Side-chain changes in a nanobody against FliT

The starting design was a nanobody (VHH) that sat against helices of the flagellar protein FliT from Rhodopseudomonas, mainly through its CDR2 and CDR3 loops. Every structure and binding effect here was computed, and none was measured.

Target sequence: MAHTLEQKIIGLLEQETALRQWLEQMRALIKDSRGVTVIAGLSPAETEEFLRLDPQIRAHRGAMSQTEFEAARERHAELKDKIDTALQDNAIESLSDWGGAAARG

Starting design: ELQLVESGGGLVQAGGSLTVSCAASGFTLSDYSMGWSRQAPGKERELVAYIFNKGFTTYEDTVKGRFTISRDNAKNTLYLQMNSLKPEDTAMYYCAREDFGYGFYFYWGQGTQVTVSG

In silico complex, binder last:
């Protein structure tokens, strides 16, 4: 009934307008096999984590110790690498799926 | 100091070709995902070509097959080869570095104007 984790993801996407726009430009917002909105390459939990970490890193001086900030940057970079890898794979898959219908976009 | 300097823009006839360049300084270009965005008057800026730091490239649908993004790591320079140009390709073209640390998600150069006539 209630999809608490997806509700958190949707709320973070509504809150983080600039990050959402980047994700949309990169065609990185997809549905997983269970229909949950995720960032390509990430599980629902990892998606929520990335959406939470990204603004924390941008405002890093307000909320985190140096040790916490370094850990957050490391985790954020790990998640970003998963996103980049999946975007490469999605682009390859999209080209295969759209080969004959490319004019439609 | 970090800089992105675009060059090579100009006036070209429809159907023609043009290559724009982006010289990067203050960082190693191959350590970052890079792209080209464009903005026509009255329109939003749009990403048209992207190269991941690992070398894979992607393109916006309307330029796919006509534009090629590439880099020369020895010269620390990013390129956009534009073929079969159309009047709707007229825009200011910006070199972009992905920047997930601070500021906005892209650090931009100043741009180079491409105008396609006819």
């Amino acid at each position: 009934m209630a999809h608490t984790l997806e509700q958190k993801i949707i709320g973070l996407l509504e809150q983080e307008t600039a990050l959402r726009q980047w994700l949309e430009q990169m065609r990185a917002l997809i549905k997983d096999s269970r229909g949950v909105t995720v960032i390509a390459g990430l599980s629902p939990a990892e998606t929520e984590e990335f959406l939470r970490l990204d603004p924390q890193i941008r405002a890093h001086r307000g909320a985190m110790s140096q040790t916490e900030f370094e850990a957050a940057r490391e985790r954020h970079a790990e998640l970003k690498d998963k996103i980049d890898t999946a975007l490469q794979d999605n682009a390859i898959e999209s080209l295969s799926d759209w080969g004959g219908a490319a004019a439609r976009g | 100091e970090l800089q992105l300097v675009e060059s090579g823009g100009g006036l070209v006839q429809a159907g023609g070709s043009l290559t724009v360049s982006c010289a990067a300084s203050g960082f190693t270009l191959s350590d970052y995902s890079m792209g080209w965005s464009r903005q026509a008057p009255g329109k939003e800026r749009e990403l048209v070509a992207y190269i991941f730091n690992k070398g894979f490239t992607t393109y916006e649908d309307t330029v796919k097959g006509r534009f090629t993004i590439s880099r020369d790591n020895a010269k620390n320079t990013l390129y956009l080869q534009m073929n079969s140009l159309k009047p709707e390709d007229t825009a200011m073209y910006y070199c972009a570095r992905e920047d997930f640390g601070y500021g906005f998600y892209f650090y931009w150069g100043q741009g180079t104007q491409v105008t396609v006539s006819g």

Numbering runs sequentially along each chain, without an antibody scheme. In the binder's CDR2, Tyr50 and Phe52 shared target Met26, while in CDR3, Glu98, Phe100, Tyr105 and Phe106 gathered around target Trp22. Salt bridges joined binder Lys54, Asp61 and Glu98 to target Asp81, Arg27 and Lys80, respectively. All mutations were in the binder, and each mutant was compared with the working design, meaning the best up to that point.

1. We begin in CDR3 with p.Phe100Ile. The phenylalanine lay among target Leu19, Trp22, Phe50, Asp54 and Lys80. The prediction was that, if mutated this way, the binder would hold the target less strongly. No reliable pose emerged, so we can only suppose that the smaller, branched side chain filled this site less well.

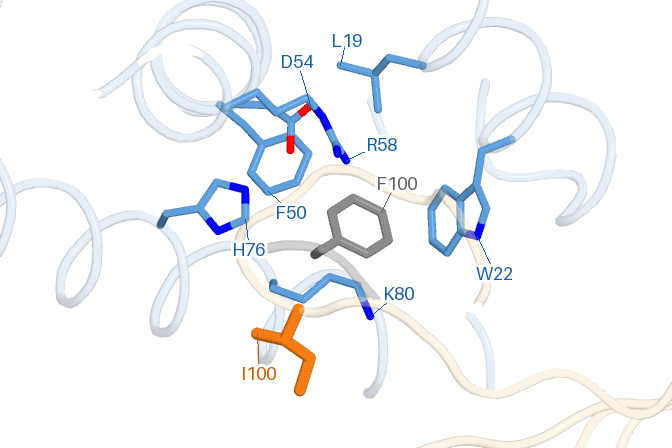
p.Phe100Ile laid onto the earlier pose, with the old side chain gray, the new one orange, and target residues, including Leu19, Trp22 and Phe50, blue. Here and below, any dashes link polar atoms that lie close in one sampled model; the text counts only contacts that most of the models share.

2. Next came p.Ser33Arg/p.Phe52Tyr. Ser33, in CDR1, had no stable partner, while Phe52 rested on target Met26, Asp84 and Leu87. Relative to the working design, this mutant was predicted to bind far worse. Its placement was uncertain. A crowded arginine or a buried tyrosine hydroxyl could have been responsible, but the two were never separated.

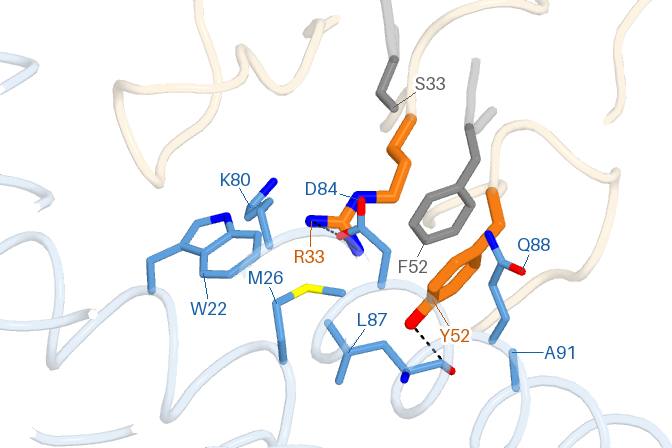
p.Ser33Arg/p.Phe52Tyr near target Met26, Lys80, Asp84 and Leu87.

3. In p.Tyr50Phe/p.Glu98Gly, the old tyrosine touched target Met26, and the glutamate touched target Trp22 and paired with Lys80, close to the like charge of Asp84. Against the working design, the pair lost heavily on predicted affinity. The binder could not be placed reliably. Losing the salt bridge and loosening CDR3 was a plausible cause, though the missing hydroxyl may also have mattered.

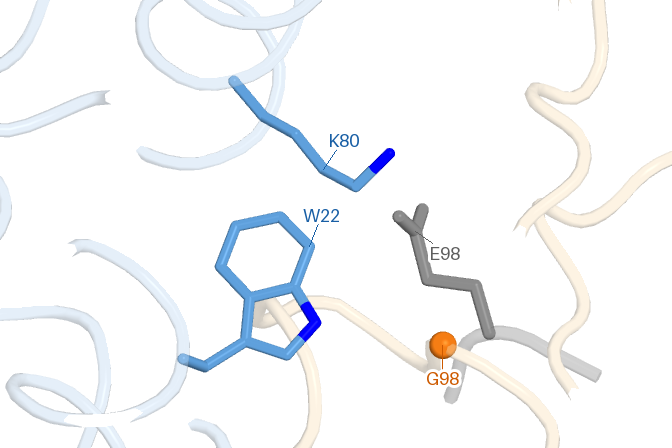
p.Glu98Gly with target Trp22 and Lys80.

4. With p.Phe106Glu, an acid replaced a CDR3 ring that leaned on target Trp22. When it was introduced, the modelled complex was weaker. The geometry stayed unresolved, but a carboxylate, which is costly to take out of water, was probably a poor partner for the indole face.

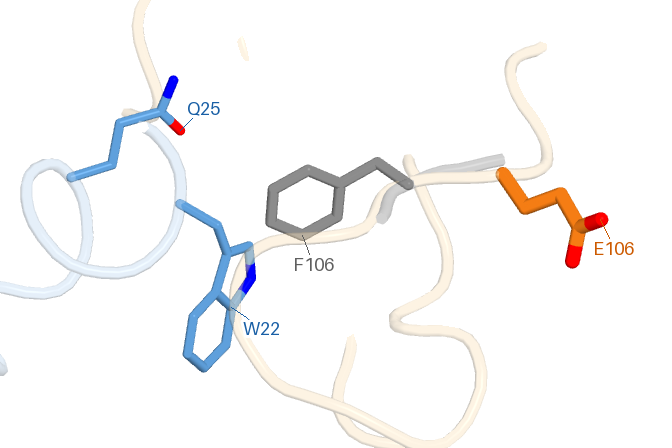
p.Phe106Glu laid onto the earlier pose, beside target Trp22 and Gln25.

5. Over in CDR2, p.Phe56Val shrank a side chain lying against target Gln88 and Ile92. So mutated, the binder was expected to bind more strongly, and it became the working design. Valine kept both partners. Perhaps a compact nonpolar group fitted this helix surface more easily, although the contacts alone did not explain the gain.

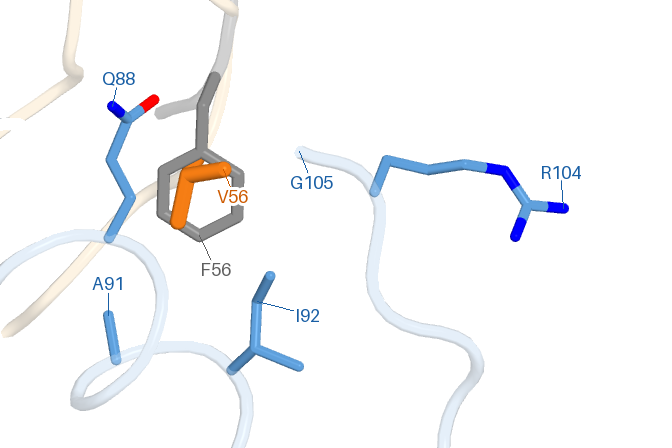
p.Phe56Val with target Gln88, Ala91 and Ile92.

6. At the same spot, p.Val56Lys exchanged the valine on target Gln88 and Ile92 for a long, positive side chain. Compared with the working design, it was predicted to bind worse. Lysine kept only Gln88. Binder Gly101 and Gly103 gained backbone hydrogen bonds to target Arg58, but these apparently did not repay the lost nonpolar contact.

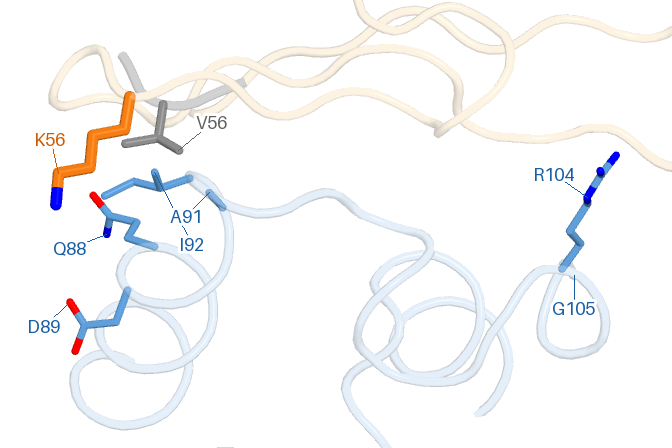
p.Val56Lys with target Gln88, Asp89 and Ile92.

7. Back in CDR3, p.Phe106Leu made the ring on target Trp22 an aliphatic group. This mutant lost to the working design on computed affinity. Leucine found no lasting contact, binder Phe52 left target Met26, and binder Tyr105 left target Ala18 and Leu19. In this setting, leucine seemingly fell short of the tryptophan.

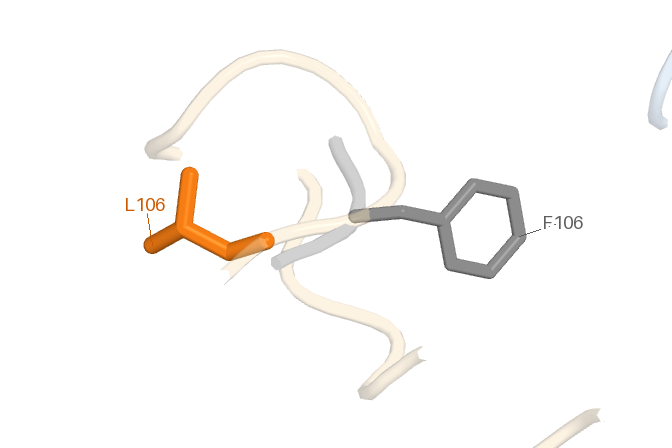
p.Phe106Leu, with the old binder laid onto the new pose and no target residue near enough to draw.

8. Then p.Val56Asp put a negative charge where valine met target Gln88 and Ile92. With it in place, the predicted complex was weaker. Aspartate only grazed Gln88 and missed Ile92. Both charges had now given up that isoleucine, which suggested a preference for a nonpolar neighbour.

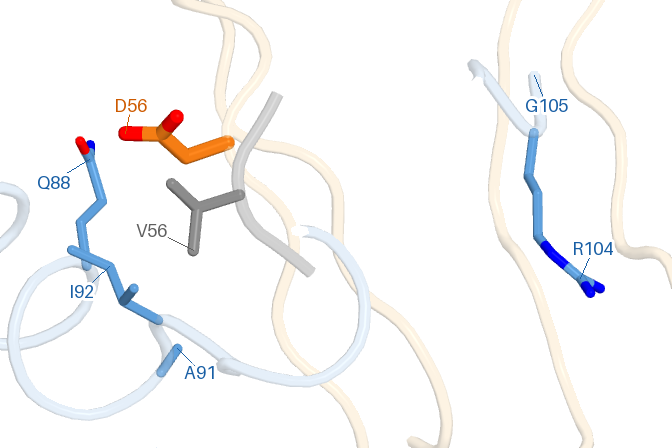
p.Val56Asp with target Gln88, Ala91 and Ile92.

9. The mutation p.Tyr50Ala cut the CDR2 ring on target Met26 back to a methyl group. Changed this way, the binder was expected to bind far less strongly. There was no trustworthy pose to inspect, but alanine was presumably too short to cover the methionine.

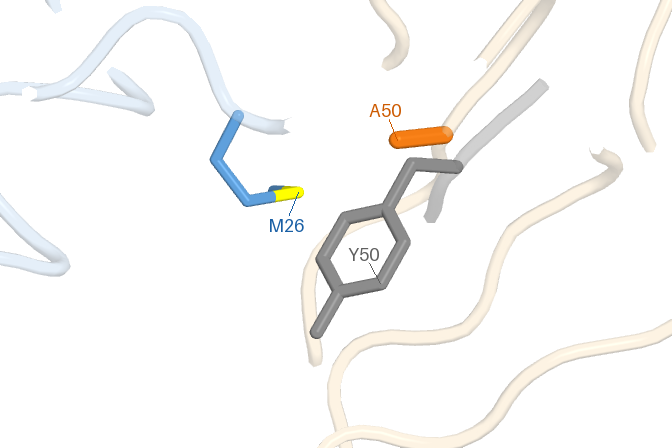
p.Tyr50Ala with target Met26.

10. In CDR1, p.Ser33Asn lengthened a serine that had no steady hold on the target. Relative to the working design, it was predicted to bind better, and it was carried forward. Asparagine made a hydrogen bond to target Asp84. Its amide probably reached a carboxylate that lay just beyond the serine hydroxyl.

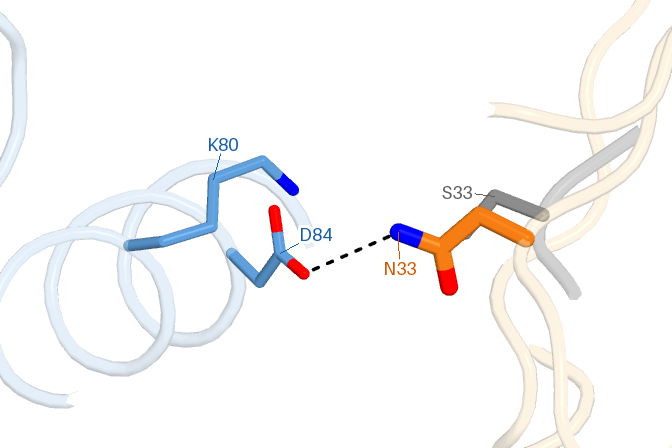
p.Ser33Asn with target Lys80 and Asp84.

11. In CDR3, p.Gly101Ser replaced a glycine that only brushed target Arg58. Against the working design, this mutant won on predicted affinity and took its place. The serine's backbone hydrogen-bonded to target Arg73, and binder Tyr102 settled against target Phe69 and Arg73, although binder Tyr105 left target Ala18 and Leu19. Because the bond used the backbone, serine may have helped by favouring a different loop shape.

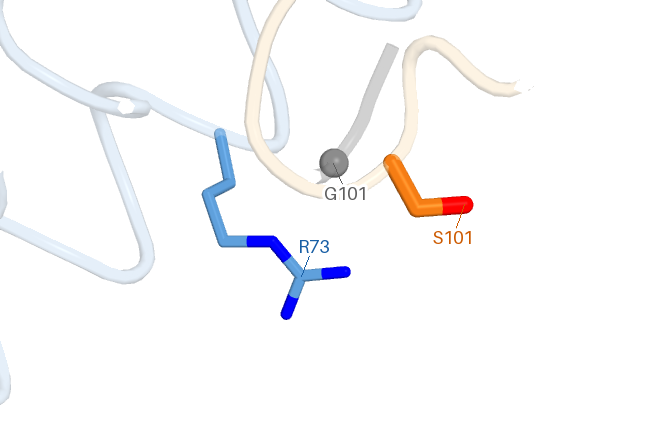
p.Gly101Ser with target Arg73.

12. Now consider p.Leu29Val/p.Phe106Leu. Leu29, in CDR1, made no persistent target contact, and Phe106 lay on target Trp22. When both mutations were introduced, the modelled complex was tighter, and both were kept. Val29 also lacked a partner, but Leu106 now reached Trp22, and binder Glu98 gained a hydrogen bond to that tryptophan. Leucine alone had fared worse in mutant 7, so the difference could have come from Val29 or from the mutations adopted in between.

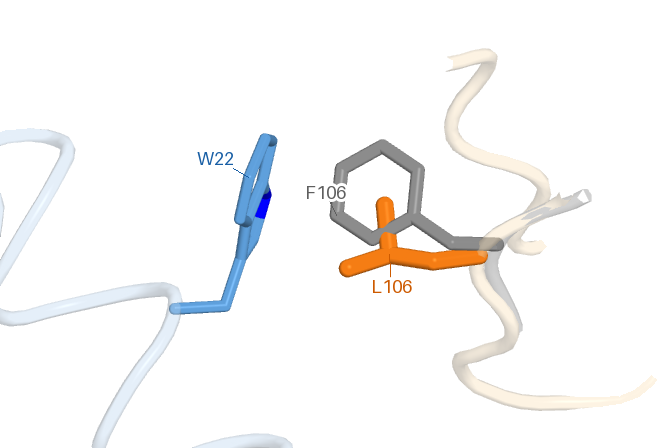
p.Phe106Leu with target Trp22.

13. The pair p.Tyr50Ile/p.Lys54Trp changed CDR2, where the tyrosine now touched target Trp22 and Met26 and the lysine merely skimmed Gln88. So altered, the binder was expected to bind about as strongly, and the working design stayed. In a shifted pose, isoleucine met target Trp22, Gln25 and Met26, and the new tryptophan covered target Asp84, Leu87 and Gln88. Binder Asn33 lost its hydrogen bond, however, so gains and losses may have cancelled.

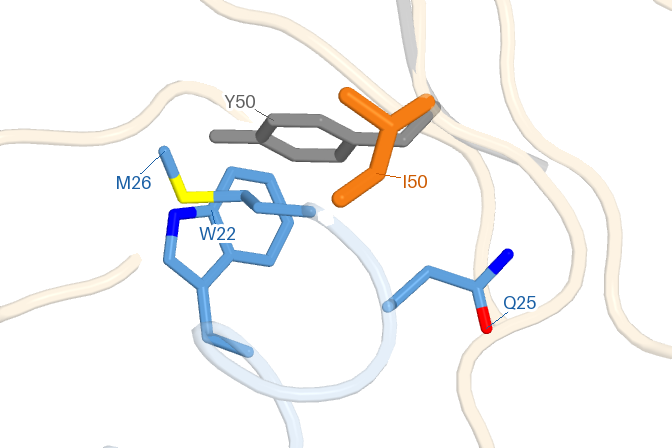
p.Tyr50Ile with target Trp22, Gln25 and Met26, the old binder laid onto the new pose.

14. With p.Gly103Lys, a long side chain replaced a CDR3 glycine in glancing contact with target Asp54, Ile57, Arg58 and His76. Set beside the working design, it was predicted to bind worse. Lysine scarcely reached target Ala18 and Arg58, while binder Leu47 and Tyr50 lost their packing on target Trp22 and binder Glu98 its hydrogen bond. Bulk and positive charge near an arginine probably unsettled the fit.

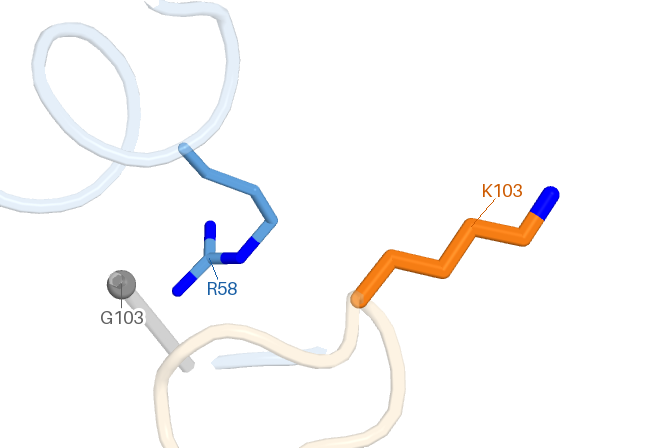
p.Gly103Lys with target Arg58, the old binder laid onto the new pose.

15. Here p.Phe100Ile returned, with the ring now against target Leu19, Phe50, His76 and Lys80 and its backbone bonded to His76. It roughly tied with the working design on predicted affinity and was not adopted. Isoleucine touched target Ala77 and Lys80, and binder Phe104 gained contacts with target Arg58 and Lys80. That adjustment may explain why a change that was costly in mutant 1 was tolerated here.

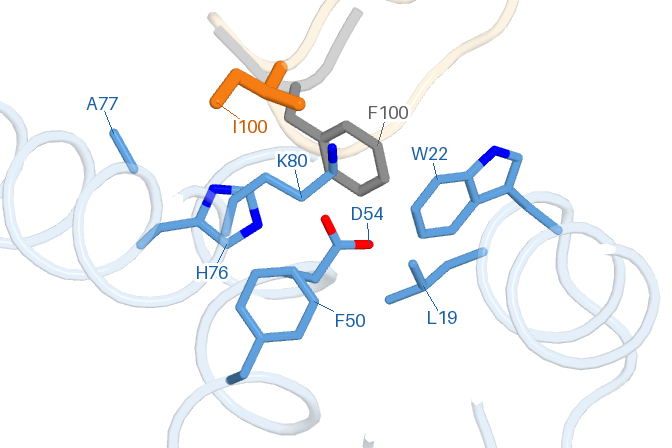
p.Phe100Ile with target Leu19, Phe50, His76, Ala77 and Lys80.

16. Next, p.Leu106Val shortened the CDR3 leucine resting on target Trp22. Once it was introduced, the computed complex was about as tight as before, and leucine stayed. Valine still touched the tryptophan, suggesting that either aliphatic group could serve in this background.

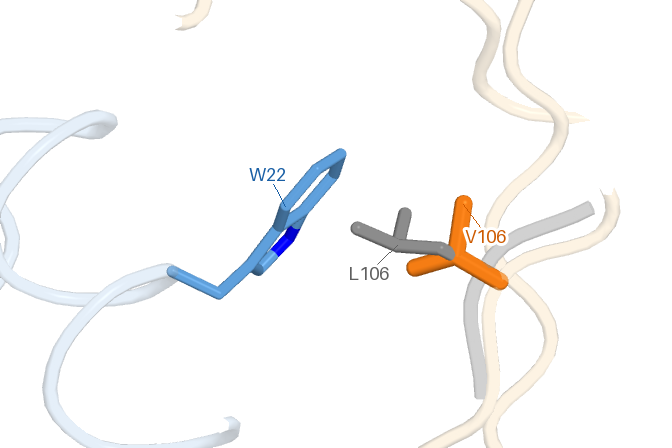
p.Leu106Val with target Trp22.

17. The mutation p.Tyr102Ser removed the CDR3 ring lying against target Phe69 and Arg73. If so mutated, the binder was predicted to bind far less strongly. Serine only brushed target Arg58, the pose moved, and several contacts with target Trp22 disappeared. The ring had probably braced the loop in a way a small hydroxyl group could not.

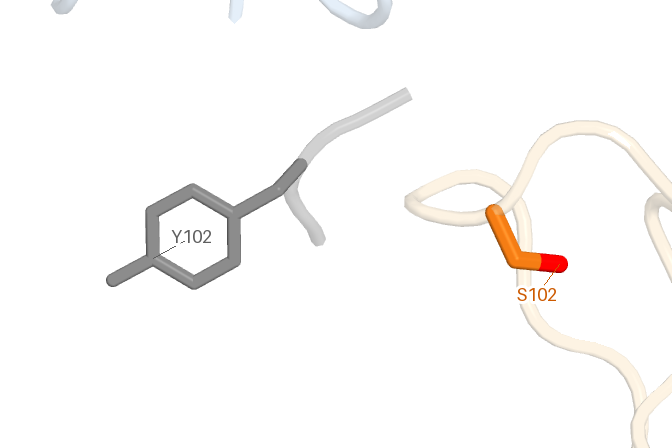
p.Tyr102Ser, with the old binder laid onto the new pose and no target residue near enough to draw.

18. Nearby, p.Phe104Lys replaced a residue that packed against target Ala18, Leu19 and Trp22 and bonded through its backbone to Asp54. Relative to the working design, predicted binding was far worse. The binder shifted, lysine hydrogen-bonded to the backbone of target Arg58, and binder Leu47 left target Trp22 and Gln25. The nonpolar patch likely had nothing to offer a charged amine.

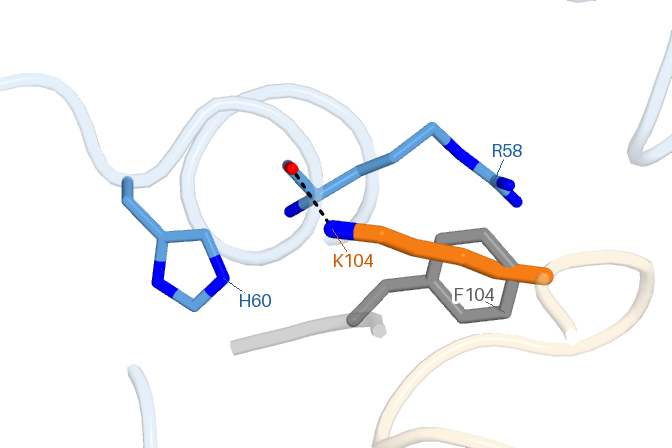
p.Phe104Lys with target Arg58 and His60, the old binder laid onto the new pose.

19. In p.Tyr102Leu, the tyrosine on target Phe69 and Arg73 became aliphatic. The mutant came out about level with the working design on computed affinity, and tyrosine was retained. Leucine kept Arg73 but not Phe69. Taken with the serine result, this suggested that nonpolar bulk against the arginine mattered more than aromaticity.

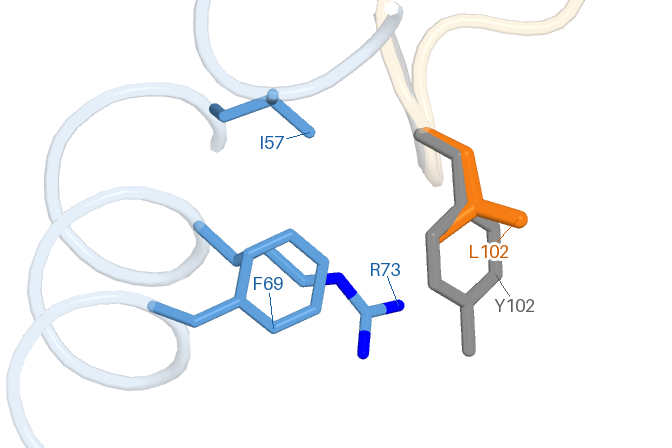
p.Tyr102Leu with target Ile57, Phe69 and Arg73.

The best design overall was mutant 12, carrying p.Leu29Val/p.Ser33Asn/p.Phe56Val/p.Gly101Ser/p.Phe106Leu. It was predicted to bind far better than the start, with a confidently modelled interface.

Final sequence: ELQLVESGGGLVQAGGSLTVSCAASGFTVSDYNMGWSRQAPGKERELVAYIFNKGVTTYEDTVKGRFTISRDNAKNTLYLQMNSLKPEDTAMYYCAREDFSYGFYLYWGQGTQVTVSG

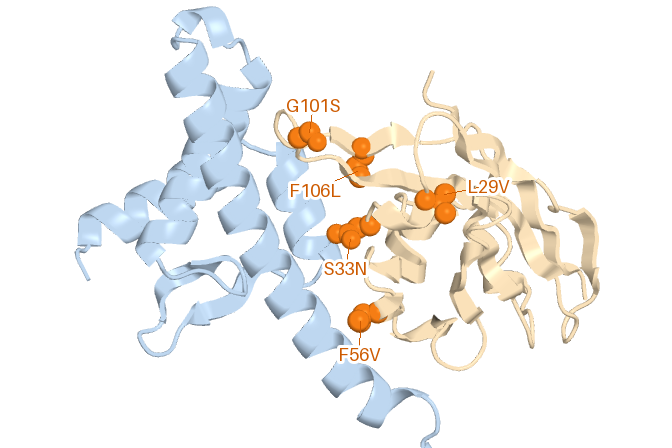
The whole final complex, with the target pale blue, the binder pale orange, and side chains that differ from the start as orange spheres.

So what did this target want? The predictions favoured nonpolar cover around target Leu19, Trp22 and Met26, supplied by binder Leu47, Tyr50, Phe52, Phe100, Phe104 and Leu106. Substantial, largely nonpolar side chains mattered most clearly at binder positions 50 and 104, and at 102 against target Arg73. What positions 100 and 106 tolerated depended on the surrounding sequence.

Around that core, the predictions favoured a compact nonpolar residue at binder position 56 facing target Ile92, asparagine at 33 for target Asp84, serine at 101 and glycine at 103. Binder Asp61 and Glu98 supplied salt bridges to target Arg27 and Lys80, though neither was tested alone. The changes to avoid, on these predictions, were either charge at binder position 56, lysine at 103 or 104, glutamate at 106, and very small side chains at 50 or 102.